User: The target is Immunity protein 26 from Gammaproteobacteria: MKRVKFKIGDIVKVPVVDNLFVYGRILNDASIEIYNNVFDKLADVNELKGLGILFDCGIFSTAIKNGEWEIIGHIPFENEEDSWPKPKFIQDIINREKFCIYYKGERVQASKEEIINMDEQAMYKPEQLVERIKQSHLFE

The starting binder is a nanobody, numbered sequentially along its chain: EVQLVESGGGVVQPGGSLRLSCVASRIPVKRLVIAWYRQTPGNQRDWLATIITPYFALYADSVKGRFTVSRDNAKNTVYLQMNSLRPEDTALYYCRDYQTNYWGQGTLVTVSS

Reply: All structures and outcomes here are computed, not measured, with each effect judged at the predicted binding interface.

User: In the binder's CDR1, Lys30 lies against target Glu113 and forms a salt bridge with it. What does K30H do to affinity?

Reply: It sharply reduces predicted affinity. His30 still touches Glu113, but the salt bridge goes, as does a backbone hydrogen bond between binder Trp47 and target Asn79. The rigid ring may fit poorly and shift the binder. The starting design remains the template.

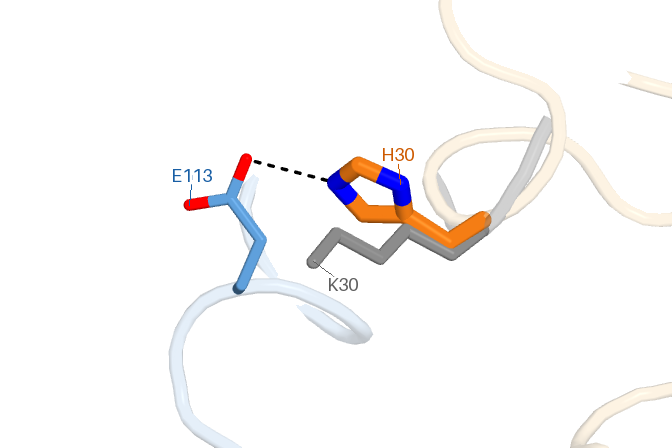
K30H beside target Glu113, with the old side chain in gray, the new one in orange and the target in blue. The close-ups each come from a single predicted structure, whose polar contacts are dashed; only those that persist from model to model count as bonds in the text.

User: Phe56 in CDR2 rests against target Tyr103, Glu106 and Val108. Is the F56Y variant likely to gain or lose affinity?

Reply: It is predicted to lose a great deal. No reliable binding arrangement emerges, so its contacts are unknown. Tyrosine adds only a hydroxyl, suggesting little tolerance for extra size or polarity at the ring's tip.

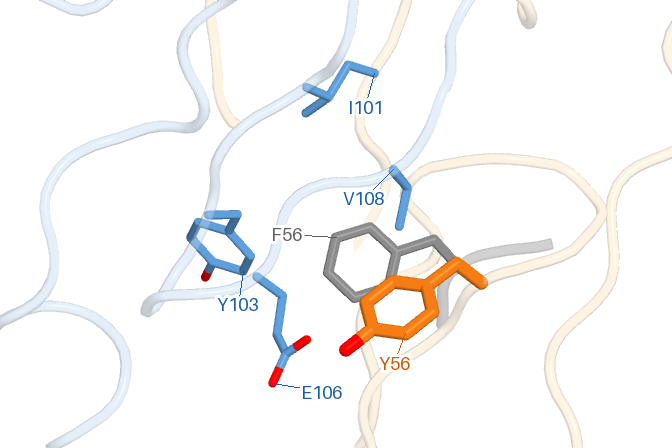
F56Y with target Ile101, Tyr103, Glu106 and Val108.

User: Tyr55 in CDR2 makes no consistent contact with the target. Explain what Y55T does to binding.

Reply: It enhances predicted binding, and Y55T joins the template. Thr55 only grazes target Val108, which hardly explains the gain. Perhaps the smaller side chain lets the loop settle better.

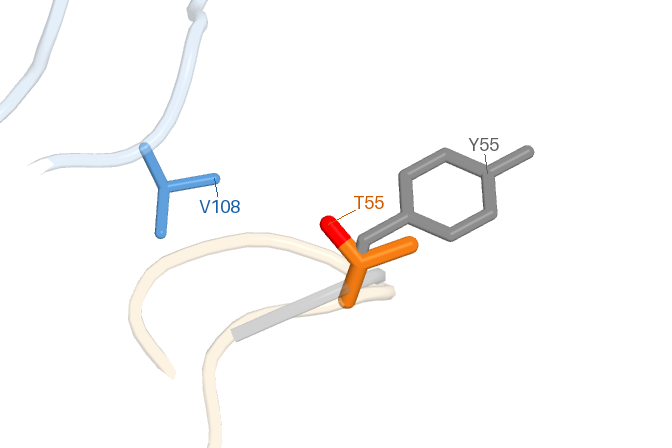
Y55T near target Val108.

User: Thr53 in CDR2 lightly brushes target Ile101, Val108 and Glu114. How would T53S change engagement with the target?

Reply: It greatly weakens modelled engagement. Ser53 still brushes Val108 and Glu114 but misses Ile101, while binder Gln99 gains contact with target Asn117. These changes seem too small for the loss; threonine's branched shape may support the loop.

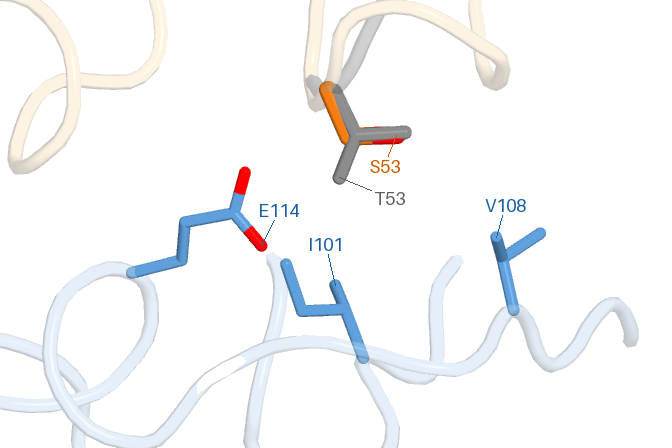
T53S with target Ile101, Val108 and Glu114.

User: Leu58 in CDR2 leans on target Tyr103. Does the L58N variant retain, exceed or fall short of the template's binding?

Reply: It is predicted to fall short. The binder docks differently, with Asn58 hydrogen bonding to the backbone of target Glu114 and Ile116 and resting against the latter. Leucine's hydrocarbon against the Tyr103 ring probably helps hold the original orientation.

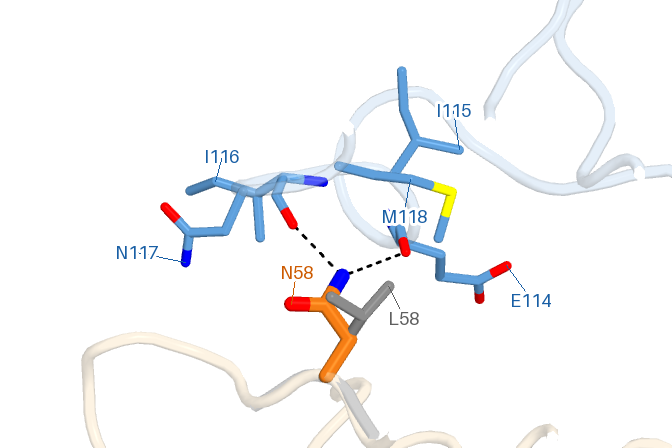
L58N, with the old binder overlaid on the new pose, beside target Glu114, Ile115, Ile116, Asn117 and Met118.

User: Ile52 in CDR2 contacts target Ile101 and Tyr103, while Gln99 in CDR3 skims target Lys86, Pro87, Asn117 and Met118. Can I order I52M/Q99T without worrying about losing binding?

Reply: No, binding is expected to drop. Met52 adds contact with target Val108, and Thr99 skims only Asn117 and Met118. Binder Tyr98 gains a hydrogen bond to target Glu81 and contact with Tyr103, which binder Phe56 loses. That rearrangement may be costly, but neither mutation can be singled out.

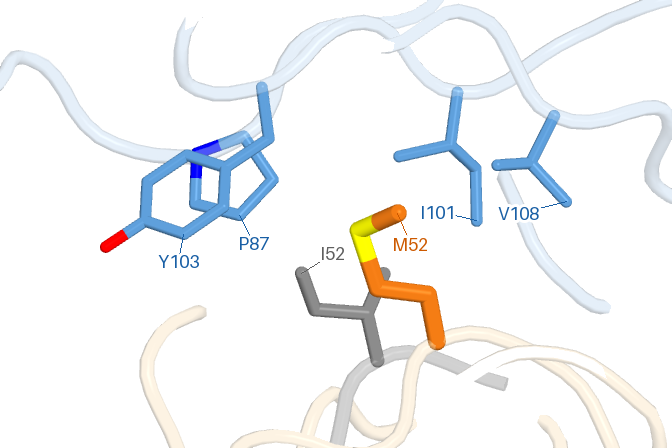
I52M with target Pro87, Ile101, Tyr103 and Val108.

User: Tyr98 in CDR3 sits against target Pro87. What does Y98R do to affinity?

Reply: It leaves predicted affinity about the same, so the template keeps tyrosine. Arg98 retains the Pro87 contact and hydrogen bonds to target Tyr103 and the backbone of target Trp84. The cost of stripping water from a charged group may cancel those gains.

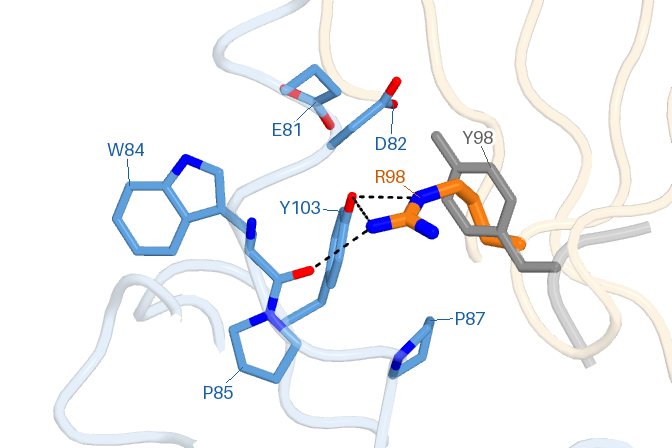
Y98R among target Glu81, Asp82, Trp84, Pro85, Pro87 and Tyr103.

User: Binder Lys30 has its salt bridge to target Glu113. Assess whether K30S is likely to gain or lose affinity.

Reply: Likely neither: predicted affinity holds, and the template is unchanged. Ser30 hydrogen bonds to Glu113 instead. Positive charge therefore looks dispensable here, which points to shape as histidine's problem.

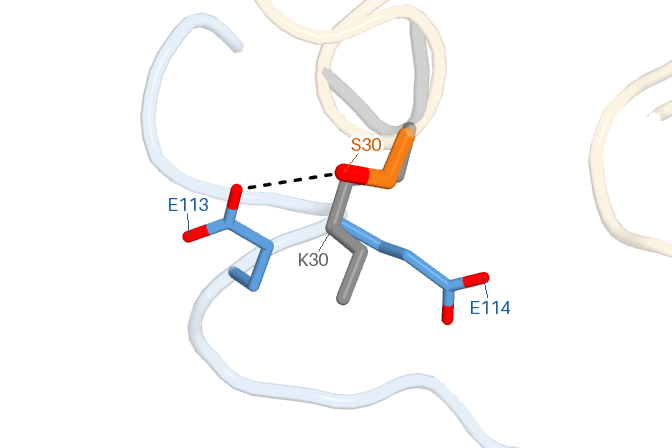
K30S beside target Glu113 and Glu114.

User: Val33 in CDR1 nestles against target Pro87. Explain what V33L does to binding.

Reply: It severely impairs predicted binding. Leu33 reaches target Met118 as well as Pro87, and binder Gln99 gains contact with target Asn117. More contact need not mean a better fit: the longer side chain may crowd a snug spot.

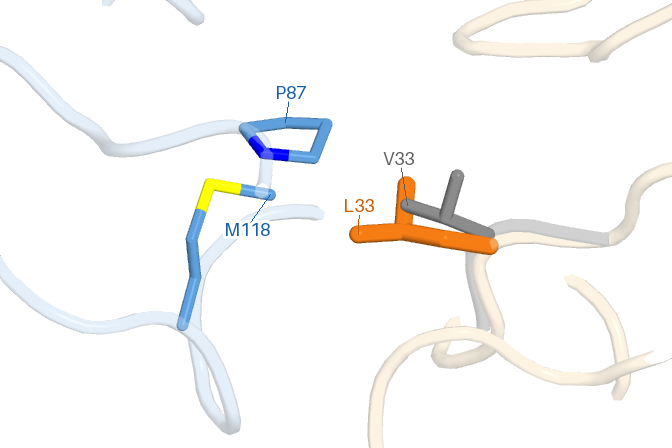
V33L with target Pro87 and Met118.

User: In the template, binder Gln99 only skims target Lys86, Pro87, Asn117 and Met118. How would Q99L change engagement?

Reply: It strengthens modelled engagement, and Q99L is carried forward. Leu99 settles against Asn117 and Met118 and makes a backbone hydrogen bond to Lys86, as Gln99 does in the starting design. A nonpolar side chain probably suits the methionine and steadies the loop.

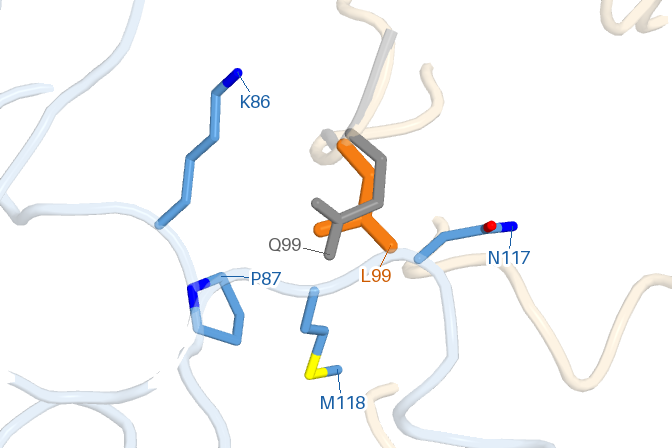
Q99L with target Lys86, Pro87, Asn117 and Met118.

User: Binder Lys30 still pairs with target Glu113, while binder Tyr98 now just grazes target Glu81, Asp82, Lys86, Pro87 and Tyr103. Does K30I/Y98R retain, exceed or fall short of the template's binding?

Reply: It is predicted to exceed it, and both mutations enter the template. Ile30 gives up the salt bridge and lies against target Glu113 and Glu114, plausibly along their hydrocarbon portions. Arg98 hydrogen bonds to the backbone of target Trp84. Y98R alone is neutral on an earlier template and K30I is not isolated, so the gain belongs to the pair.

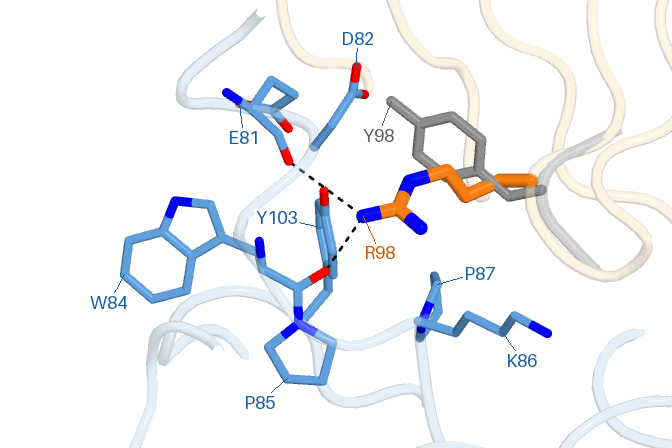
Y98R among target Glu81, Asp82, Trp84, Lys86, Pro87 and Tyr103.

User: Binder Thr53 lightly touches target Ile101, Val108, Gln109 and Glu114. Can I order T53I without losing binding?

Reply: Yes, predicted binding holds steady, though the template keeps threonine. Ile53 makes firmer contact with Ile101 and Glu114. Since isoleucine is tolerated and serine is not, branching near the backbone seems more important than the hydroxyl.

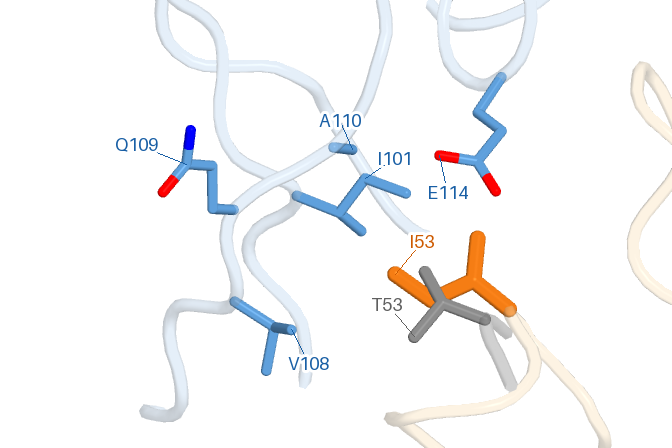
T53I with target Ile101, Val108, Gln109, Ala110 and Glu114.

User: Binder Ile30 lies against target Glu113 and Glu114, and binder Leu58 against target Tyr103. What does I30V/L58K do to affinity?

Reply: It leaves computed affinity essentially alone, and the template stands. Both new residues keep those contacts, and Lys58 adds a salt bridge to target Glu106. Lysine's long hydrocarbon stem may substitute for leucine where asparagine cannot, though the mutations could also offset each other.

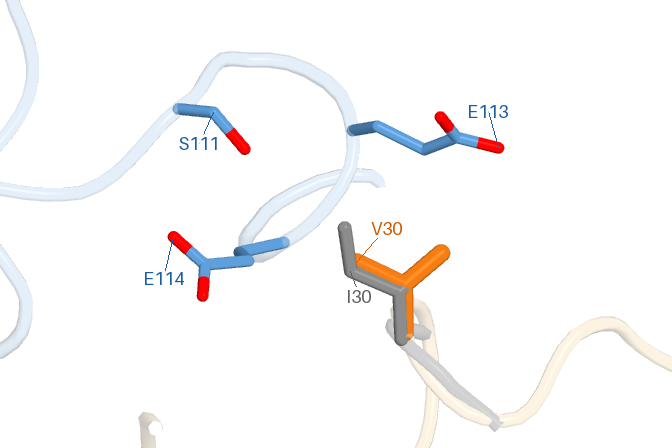
I30V near target Ser111, Glu113 and Glu114.

User: Pro28 in CDR1 grazes target Glu113, and Pro54 in CDR2 grazes target Glu114. Is P28V/P54E likely to gain or lose affinity?

Reply: A large loss is predicted. The light contacts persist, but in the binder's framework Tyr37 no longer presses against target Asp82, and Trp47 loses its packing and backbone hydrogen bond with target Asn79. Removing the prolines may loosen the loops, or Glu54 may repel Glu114; this variant cannot separate the causes.

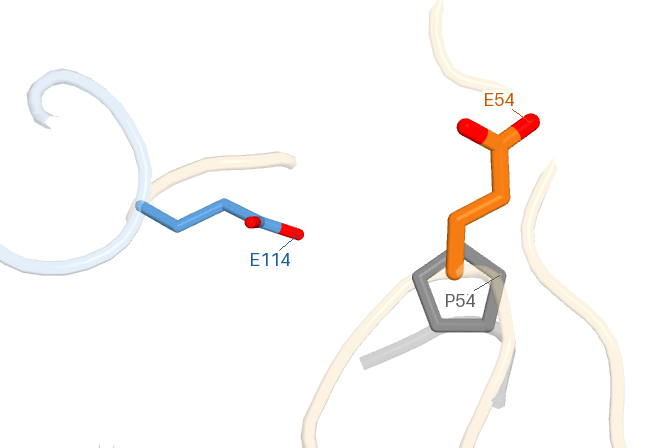
P54E beside target Glu114.

User: Ile27 in CDR1 just reaches target Asn117, and Arg96 in CDR3 forms a salt bridge with target Asp82. Explain what I27T/R96H does to binding.

Reply: It greatly impairs predicted binding, and the binder cannot be placed with confidence. Shorter, mostly neutral histidine probably cannot sustain the salt bridge, but the polar threonine might also unsettle CDR1.

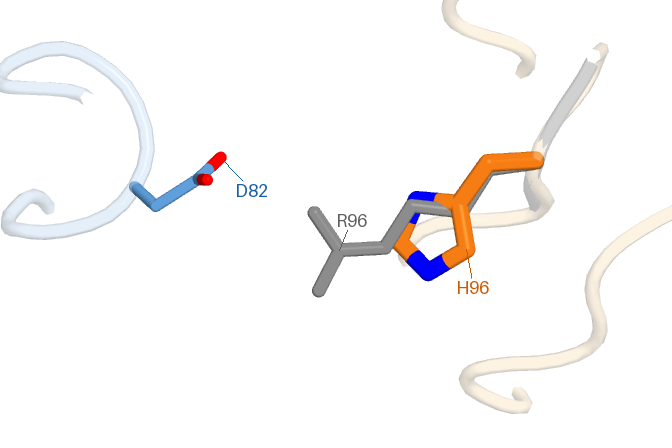
R96H beside target Asp82, with the variant overlaid on the earlier design's pose.

User: Arg31 in CDR1 rests against target Glu113 and Ile116, with a salt bridge to the glutamate. How would R31Y change engagement?

Reply: It weakens modelled engagement. Tyr31 touches both residues but forms no salt bridge, and binder Trp47 loses its packing against target Asn79. Charge likely matters more here than at binder position 30.

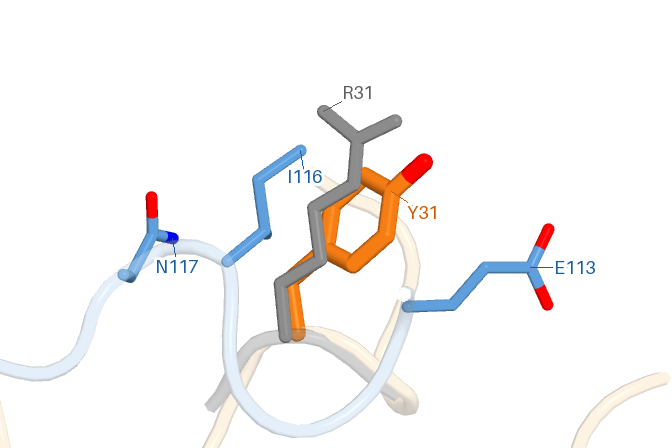
R31Y with target Glu113, Ile116 and Asn117.

User: Which design is best overall?

Reply: The K30I/Y55T/Y98R/Q99L variant, which has a confidently modelled interface and is predicted to bind far better than the starting design: EVQLVESGGGVVQPGGSLRLSCVASRIPVIRLVIAWYRQTPGNQRDWLATIITPTFALYADSVKGRFTVSRDNAKNTVYLQMNSLRPEDTALYYCRDRLTNYWGQGTLVTVSS

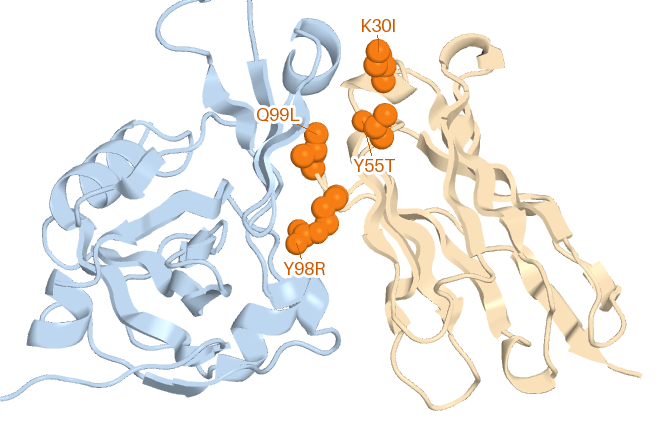
The whole final complex, with the target in pale blue, the binder in pale orange and the mutated side chains as orange spheres.

User: What does this target want from a binder?

Reply: The predictions favor arginines facing its acidic residues: binder Arg31, Arg71 and Arg96 pair with target Glu113, Glu114 and Asp82, respectively. Binder framework residues Tyr37, Gln44, Arg45 and Trp47 line the target stretch from Glu78 to Asp82, though no variant mutates them or Arg71.

They also favor hydrophobic cover over the target's strands, with binder Ile52, Phe56 and Leu58 gathered around target Tyr103. Elsewhere in the binder, they prefer valine at 33, threonine or isoleucine at 53, threonine at 55 and leucine at 99, plus isoleucine at 30 together with arginine at 98.

They argue against histidine at 30, tyrosine at 31 or 56, leucine at 33, serine at 53 and asparagine at 58. I52M/Q99T, P28V/P54E and I27T/R96H are disfavored as pairs. Even conservative mutations deserve caution, since a small change in side-chain shape can carry a large predicted cost.